# Nanobody edits against the copper-sensing repressor CsoR

Target, the bacterial copper-sensing transcriptional repressor CsoR: MKEPFKQKSLGQFKKAVGMLNKVIKMVDEDLYCMDILQQSLAVNGIIKSANKTILEHHLNSCFKKGMQTNSLKVQQQLIDEVLRIVNKN

Starting nanobody, numbered sequentially rather than by an antibody scheme: QVQLQESGGGSVQPGGSLTLSCAASGYTSDINFVGWFRQAPGKENEGVAAILTSSGFATYADSVKGRFTISRDNAKDTVYLRMNSLKPEDTAIYYCASVTVDMDAKTAGLYWGQGTQVTVSS

This is the structural model for those sequences.
């Protein structure tokens, strides 16, 4: 993974790890459930942002490899790959 | 659905300049990766430049670095390709394309314009 995407995504994941450790401690200390949920949802938000950064890198990498426009098969493969990631459950 | 309209193509002498525009409808606030591609007769399609509209991060093919500049105006949902120091080998049909993704709505698509001709000749 190339810069600036590598440094950004590493920072986002490291922040998520730190915040998730805080969530674990809040559960262990029996803090108010809605406060725990708010912090857990914040972690989810950071992970989604990291996933966006990684997807942006992937799109840029595909462009640098010289994506061809006259191949319907290549276009369908790109879209299918992105949809699988976007729809991952 | 994203719709793309190119404009600004034409004929110019070597060393001249042109600016292409790609106006869009249907961009999202999430990811819009917009690029210019070109196809000369008898050649494969070639990526020229691309931009992430959110950050303005731009990437260029080696063949156009230093001569072409991609930019965006998010208020107008428009991406520009300013082409300076044009050479005969830049002659091609130029296509605008967008990969548009909304990760929350779980939608993604690749959309193309109809192309605009750029001709560089004496």
């Amino acid at each position: 993974m190339k810069e600036p995407f590598k440094q950004k995504s590493l920072g986002q994941f490291k922040k998520a790890v730190g915040m998730l450790n805080k969530v674990i401690k809040m559960v262990d200390e029996d803090l108010y459930c809605m406060d725990i949920l708010q912090q857990s949802l914040a972690v989810n938000g950071i992970i989604k942002s990291a996933n966006k950064t990684i997807l942006e890198h992937h799109l840029n990498s595909c462009f640098k490899k010289g994506m061809q426009t006259n191949s319907l098969k290549v276009q369908q493969q790109l879209i299918d790959e992105v949809l699988r990631i976007v729809n991952k459950n | 659905q994203v719709q793309l309209q190119e404009s600004g193509g034409g004929s110019v002498q070597p060393g001249g300049s042109l600016t292409l525009s790609c106006a869009a409808s249907g961009y999202t606030s999430d990811i819009n990766f917009v690029g210019w591609f070109r196809q000369a007769p008898g050649k494969e399609n070639e990526g020229v430049a691309a931009i992430l509209t959110s950050s303005g991060f731009a990437t260029y093919a080696d063949s156009v670095k230093g001569r072409f500049t991609i930019s965006r105006d998010n208020a107008k949902d428009t991406v520009y390709l300013r082409m300076n120091s044009l050479k005969p080998e830049d002659t091609a049909i130029y296509y605008c394309a967008s990969v548009t993704v909304d990760m929350d709505a779980k939608t993604a698509g690749l959309y193309w314009g109809q192309g605009t001709q750029v001709t560089v000749s004496s």

All structures and outcomes described here are computed predictions, and none has been measured experimentally.

## Leucine in place of Phe33, aspartate in place of Thr59

In the starting nanobody, Phe33 of CDR1 lies against target Leu59, Asn60 and Phe63. Thr59 of CDR2 hydrogen-bonds to target Asn60 and touches Phe63 and Lys64. The two edits together are predicted to be tolerated, with no clear gain, so the starting design remains the current lead.

Leu33 keeps target Leu59 and Phe63, while Asp59 forms salt bridges with target Lys2 and Lys64. The new charge pairs may roughly offset the lost hydrogen bond and packing.

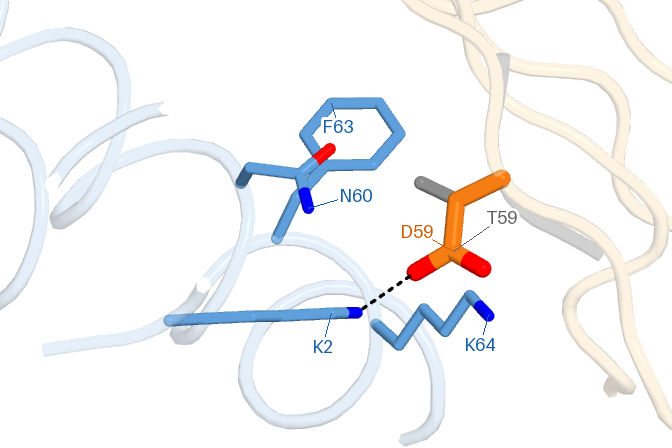
Aspartate (orange) in place of binder Thr59 (gray), with target Lys2, Asn60, Phe63 and Lys64 in blue. Throughout, dashed lines are the polar contacts of just the one model drawn; the text goes by what most predictions agree on, which may be fewer bonds.

## Proline in place of Phe57, arginine in place of Thr107

Phe57 of CDR2 rests on target Pro4 and Phe5, whereas Thr107 of CDR3 only grazes target Leu83 and Val86. This mutant comes out behind in the prediction.

Pro57 makes a backbone hydrogen bond to target Lys64, and Arg107 hardly reaches Val86. Losing the aromatic contact near the target's N-terminus is a plausible cost, though neither edit is tested alone.

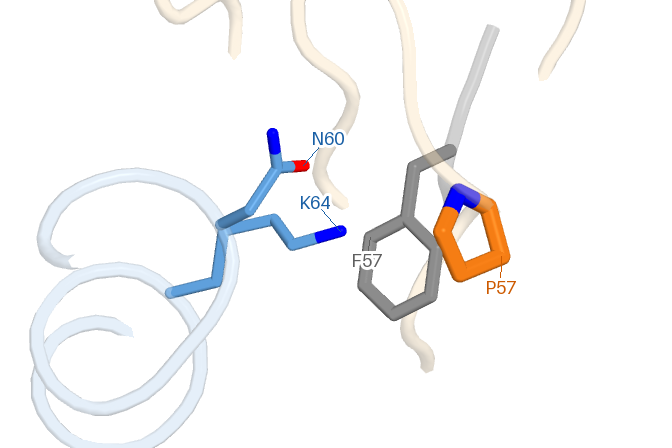
Proline in place of binder Phe57, with the old binder overlaid on the new pose, near target Asn60 and Lys64.

## Phenylalanine in place of Asp30, serine in place of Gly109

Asp30 of CDR1 holds target Lys52 through a salt bridge and a backbone hydrogen bond. Gly109 of CDR3 has marginal contact with target Ile79. The pair of edits is expected to reduce affinity sharply.

The mutant has no reliable modelled pose, so contacts cannot explain the result. Phenylalanine cannot pair with the lysine's charge, but either edit could be responsible.

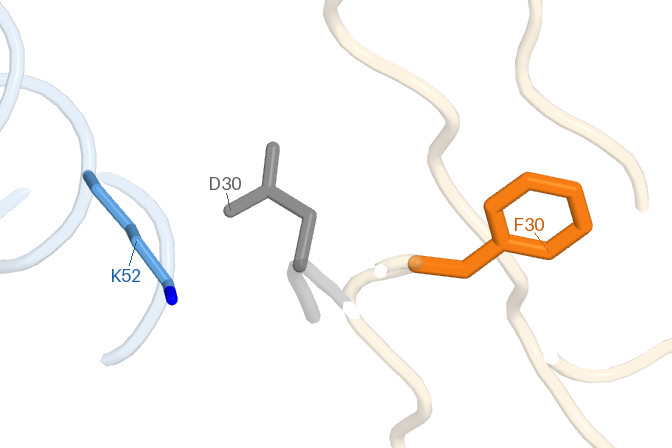
Phenylalanine in place of binder Asp30, with target Lys52.

## Proline in place of Val99, arginine in place of Ala105

Both positions lie in CDR3, where Val99 touches target Leu59 and Ala105 has no consistent partner. The modelled interaction gets much weaker.

The mutant's placement on the target is uncertain. Proline removes a backbone NH and restricts the chain, which might distort the base of CDR3, although a cost from the arginine cannot be excluded.

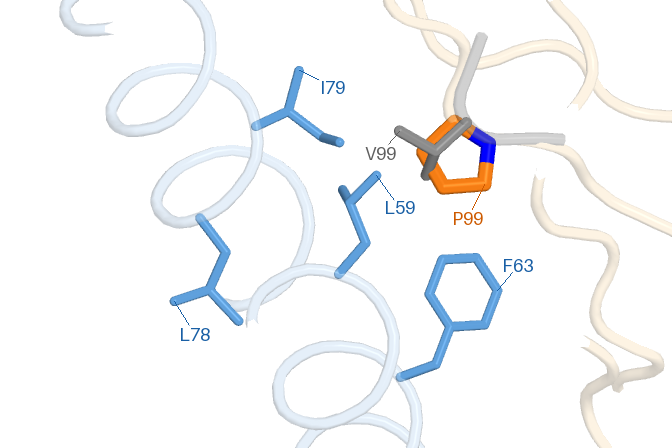
Proline in place of binder Val99, with target Leu59, Phe63, Leu78 and Ile79.

## Glutamine in place of Phe33

This single CDR1 edit removes the ring that contacts target Leu59, Asn60 and Phe63. It is predicted to be advantageous, and the mutant becomes the current lead.

Gln33 still touches target Leu59 and now hydrogen-bonds to its backbone. In the framework, Phe37 gains target Ser71 and Gln75, and Asn45 gains a backbone hydrogen bond to Ser71. Binder Lys106 loses target Asn87. The benefit probably comes from an amide that satisfies a backbone polar group, something neither phenylalanine nor leucine can offer.

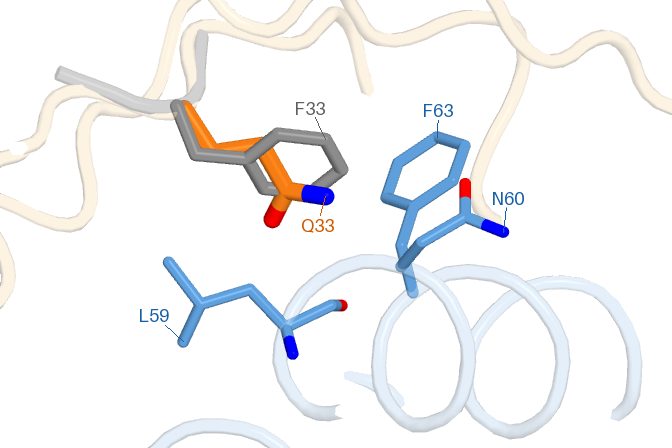
Glutamine in place of binder Phe33, with target Leu59, Asn60 and Phe63.

## Phenylalanine in place of Leu52, isoleucine in place of Val99

Leu52 of CDR2 contacts target Phe5 and Glu56, and Val99 of CDR3 now sits against target Leu59 and Leu78. These edits are expected to enhance affinity, and both are carried forward.

Phe52 spans target Glu56, Leu59 and Asn60, while Ile99 adds Gln68 to valine's contacts. Target Gln68 also gains a hydrogen bond with binder Gln33 and packing from Phe37, as the recently gained framework contacts disappear. Binder Met103 forms a backbone hydrogen bond to target Asn89. The two larger hydrophobic side chains likely fill the space around target Leu59 more completely, but their shares cannot be separated.

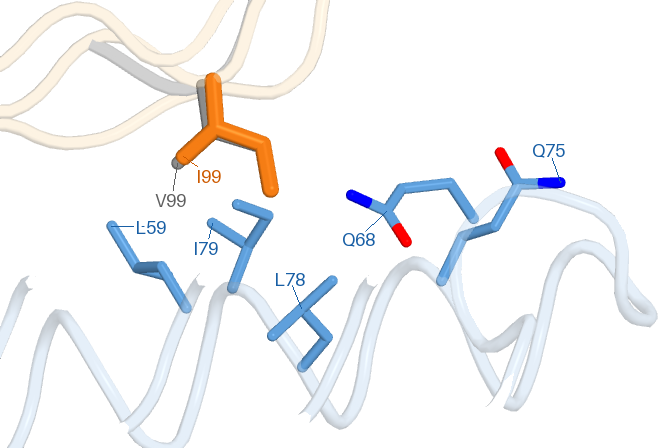
Isoleucine in place of binder Val99, with target Leu59, Gln68, Gln75, Leu78 and Ile79.

## Valine in place of Ile31, glutamate in place of Asp104

Ile31 of CDR1 touches target Lys52, Leu55 and Glu56, and Asp104 of CDR3 forms a salt bridge with target Lys48. The mutant comes out ahead in the prediction and takes over as the current lead.

Val31 keeps Lys52 and Leu55 but leaves Glu56, and Glu104 preserves the salt bridge. Binder Ser55 now hydrogen-bonds to target Glu56 and Val101 reaches target Leu55, although Trp112 loses a hydrogen bond to target Gln75. The smaller valine may free Glu56 for a polar partner, or the longer acid may reach Lys48 more easily.

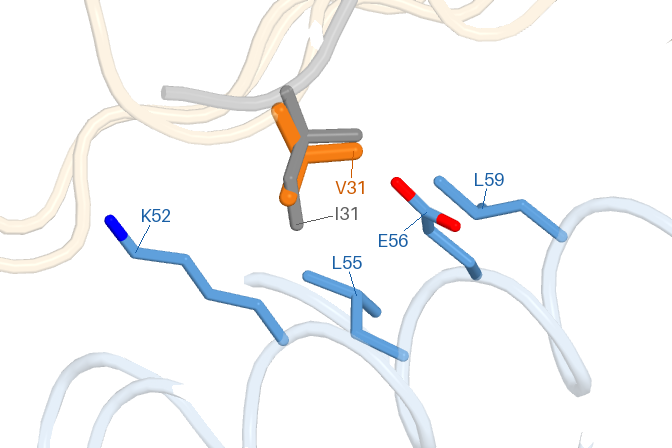
Valine in place of binder Ile31, with target Lys52, Leu55, Glu56 and Leu59.

## Alanine in place of Ser55, proline in place of Gly109

Ser55 of CDR2 supplies the hydrogen bond to target Glu56, while Gly109 of CDR3 brushes target Ile79. The combination is predicted to be severely damaging.

No dependable pose emerges, leaving the cause open. Alanine lacks the hydroxyl needed for the bond, and proline may forbid a loop shape that glycine allows.

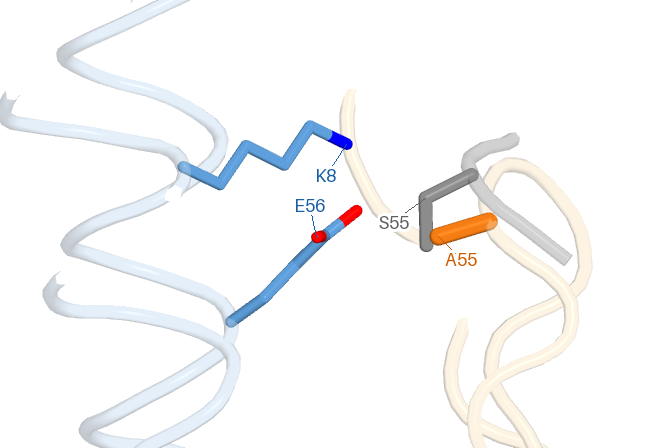
Alanine in place of binder Ser55, with target Lys8 and Glu56.

## Arginine in place of Gly109

Here binder Gly109, with its faint contact to target Ile79, is edited alone. The modelled interaction gets weaker.

Arg109 also only skims Ile79, so the contacts offer no explanation. CDR3 may need glycine's small size or backbone freedom at this point.

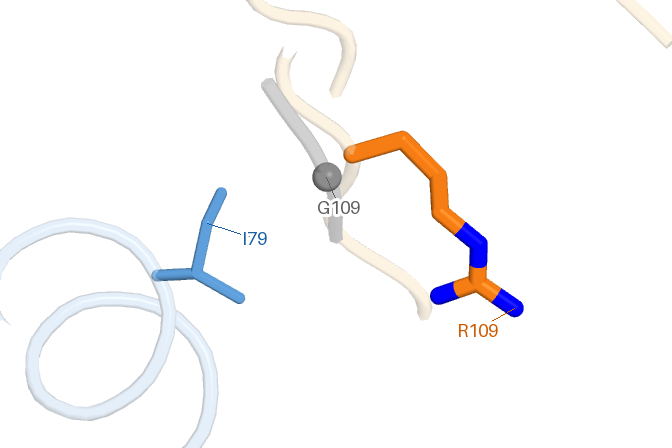
Arginine in place of binder Gly109, with target Ile79.

## Lysine in place of Glu104, arginine in place of Ala108

Within CDR3, Glu104 pairs with target Lys48 and Ala108 nestles against target Val82 and Leu83. A large reduction in affinity is expected for this mutant.

Lys104 finds no stable partner, and Arg108 exchanges hydrophobic packing for a salt bridge with target Asp80. Binder Gln33 loses both its hydrogen bonds to the target. The new bridge apparently cannot make up for a reversed charge near Lys48 and a bulky residue where alanine fitted.

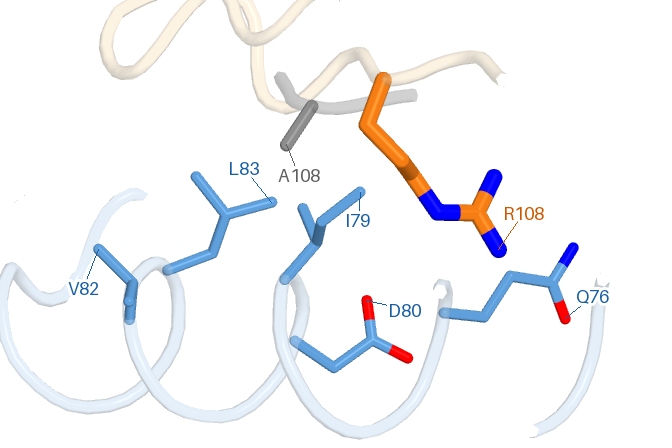
Arginine in place of binder Ala108, with target Gln76, Ile79, Asp80, Val82 and Leu83.

## Isoleucine in place of Phe52, leucine in place of Ile99

Binder Phe52 covers target Glu56, Leu59 and Asn60, and binder Ile99 meets target Leu59, Gln68 and Leu78. The mutant falls far behind the current lead in the prediction.

Ile52 retains only Glu56, and Leu99 loses Gln68. The hydrogen bond to Glu56 passes from binder Ser55 to Ser54, and Ala108 leaves target Val82. Both replacements are hydrophobic, which suggests that shape and reach matter at one or both sites.

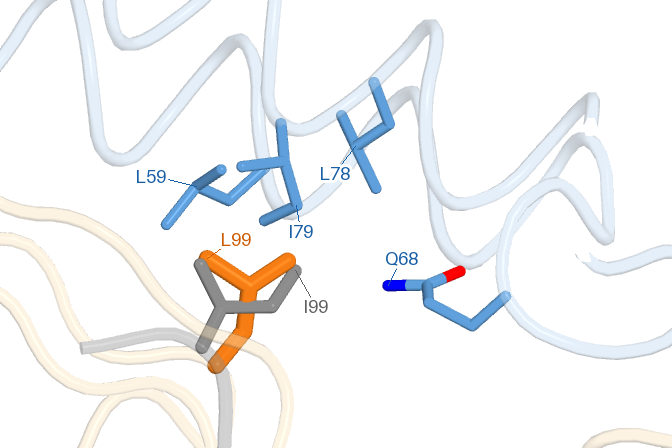
Leucine in place of binder Ile99, with target Leu59, Gln68, Leu78 and Ile79.

## Serine in place of Thr59, arginine in place of Lys106

Thr59 of CDR2 hydrogen-bonds to target Asn60 and leans on Phe63 and Lys64. Lys106 of CDR3 lies along target Val86 and Asn87. Together the edits are predicted to be very harmful.

Ser59 keeps the hydrogen bond and Phe63 but loses Lys64, and Arg106 keeps only Val86. Binder Met103 also loses its backbone bond to target Asn89. These small losses may add up, though they do not obviously account for so large a drop.

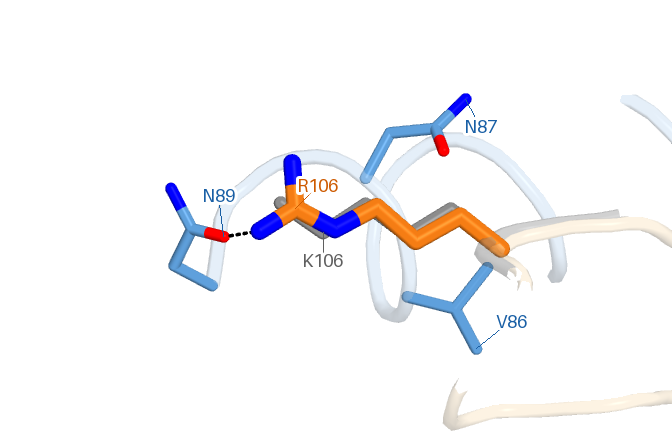
Arginine in place of binder Lys106, with target Val86, Asn87 and Asn89.

## Glycine in place of Ser55

This edit alone removes the CDR2 side chain that hydrogen-bonds to target Glu56. It is expected to reduce affinity greatly.

Gly55 makes no lasting contact, and neighboring Ser54 bonds to Glu56 instead, evidently without compensating. This isolates the importance of position 55, probably because its hydroxyl is well placed for the carboxylate, although glycine may also loosen the loop.

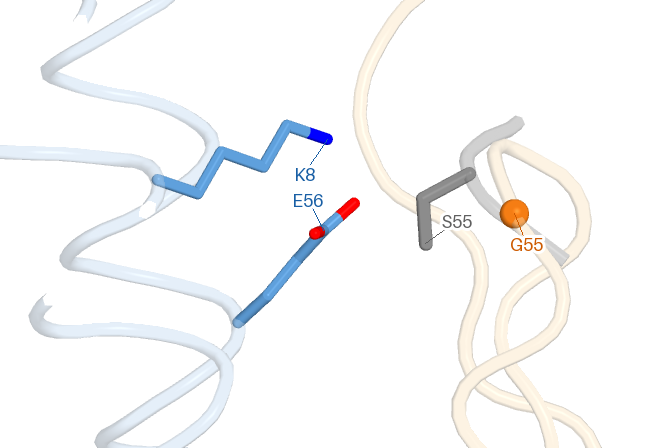
Glycine in place of binder Ser55, with target Lys8 and Glu56.

## Glutamate in place of Ala108, isoleucine in place of Leu110

In CDR3, Ala108 contacts target Val82 and Leu83, and Leu110 contacts target Gln68, Gln75 and Ile79. With both edits, the modelled interaction becomes far weaker.

Glu108 touches only Leu83, and Ile110 shifts to target Gln76 and Ile79. Binder Ile99 and Trp112 gain packing, but both hydrogen bonds from Gln33 vanish. A charge on a hydrophobic patch, or the altered branching at position 110, may displace the binder.

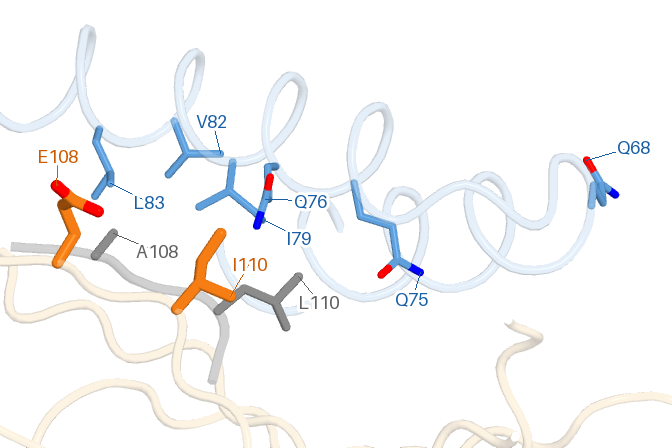
Glutamate in place of binder Ala108 and isoleucine in place of Leu110, with target Gln68, Gln75, Gln76, Ile79, Val82 and Leu83.

## Glutamate in place of Asp30, isoleucine in place of Phe52

Asp30 of CDR1 touches target Lys52 and pairs with its charge. Phe52 of CDR2 lies across target Glu56, Leu59 and Asn60. The prediction puts this mutant far behind.

Glu30 still touches the lysine but forms no salt bridge. Ile52 again reaches only Glu56, and binder Gln33 and Phe37 lose target Gln68. Two large setbacks sharing Ile52 suggest that the ring matters, though both include a second edit.

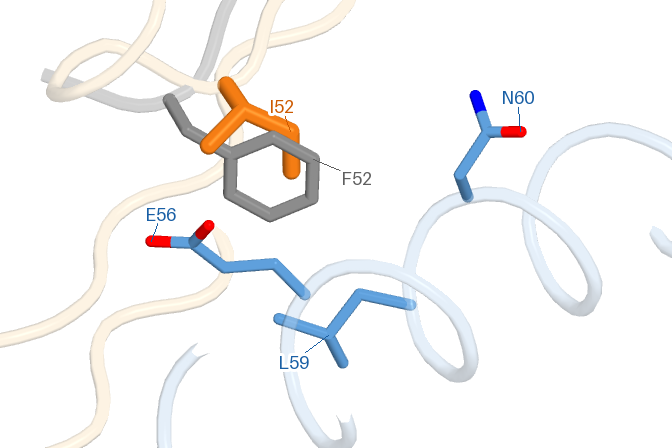
Isoleucine in place of binder Phe52, with target Glu56, Leu59 and Asn60.

## Glycine in place of Ser55, valine in place of Phe57

In CDR2, Ser55 bonds to target Glu56 and Phe57 covers target Pro4 and Phe5. The edits are predicted to be highly damaging.

Neither new residue holds a contact. Binder Ser54 takes up Glu56, while framework Phe37 and Asn45 lose packing against target Thr69. Valine seems too short to replace the ring, but Gly55 alone already carries a large penalty.

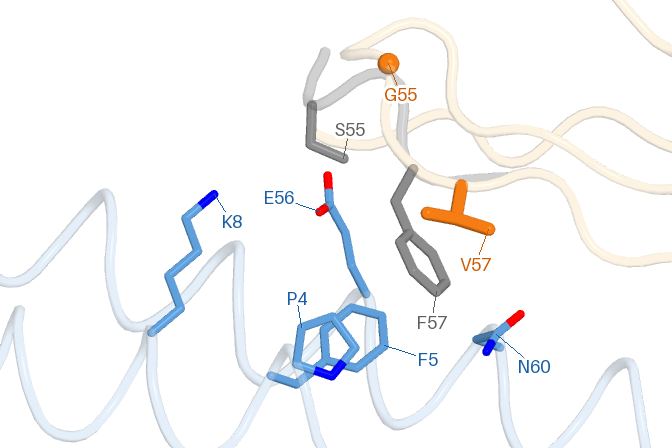
Glycine in place of binder Ser55 and valine in place of Phe57, with target Pro4, Phe5, Lys8, Glu56 and Asn60.

## Alanine in place of Ser55, phenylalanine in place of Gly109

Binder Ser55 is hydrogen-bonded to target Glu56, and binder Gly109 sits just within reach of target Ile79. The modelled interaction weakens substantially.

Ala55 and Phe109 make only glancing contact with those residues. Binder Val31 picks up Glu56, but framework packing on target Thr69 and the bond from Met103 to target Asn89 are lost. The missing hydroxyl probably contributes, and the added ring finds little to lie against.

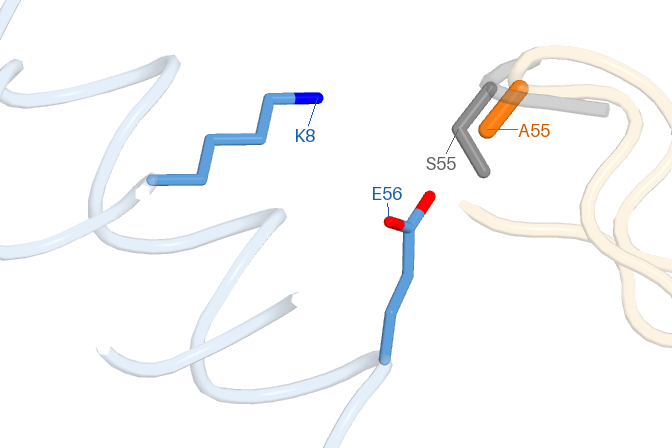
Alanine in place of binder Ser55, with target Lys8 and Glu56.

## The final design and what CsoR favors

The best design carries glutamine in place of Phe33, phenylalanine in place of Leu52, isoleucine in place of Val99, valine in place of Ile31 and glutamate in place of Asp104. It comes out far ahead of the starting nanobody in the prediction, with a confidently modelled interface.

Final sequence: QVQLQESGGGSVQPGGSLTLSCAASGYTSDVNQVGWFRQAPGKENEGVAAIFTSSGFATYADSVKGRFTISRDNAKDTVYLRMNSLKPEDTAIYYCASITVDMEAKTAGLYWGQGTQVTVSS

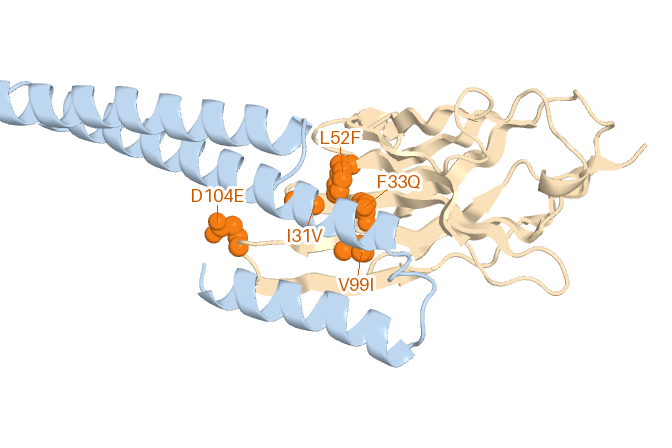
The final complex, with the target in pale blue, the binder in pale orange and side chains that differ from the start as orange spheres.

The predictions favor closely fitted hydrophobic side chains along the target's helices. The binder's aromatic Phe52 and branched Ile99 meet target Leu59, and its Phe37 and Ala50 cover target Phe63. Binder Val31, Val101 and Met103 gather on target Leu55. Further out, binder Phe57 rests on target Pro4 and Phe5, the small Ala108 on target Val82 and Leu83, and Leu110 on target Ile79.

They also favor precisely placed polar groups on the binder. The best evidence, from single edits, supports the Gln33 amide facing the target's Leu59 backbone and the Ser55 hydroxyl facing target Glu56. Binder Thr59 bonds to target Asn60, and acids at binder positions 30 and 104 pair with target Lys52 and Lys48.

The predictions argue against removing the Ser55 hydroxyl or enlarging Gly109. Less certainly, because the edits come in pairs, they disfavor loop prolines, a charge at binder position 108, a positive charge at 104 and loss of the rings at 52 and 57. Even conservative replacements can be costly in the model when they change a side chain's reach or branching.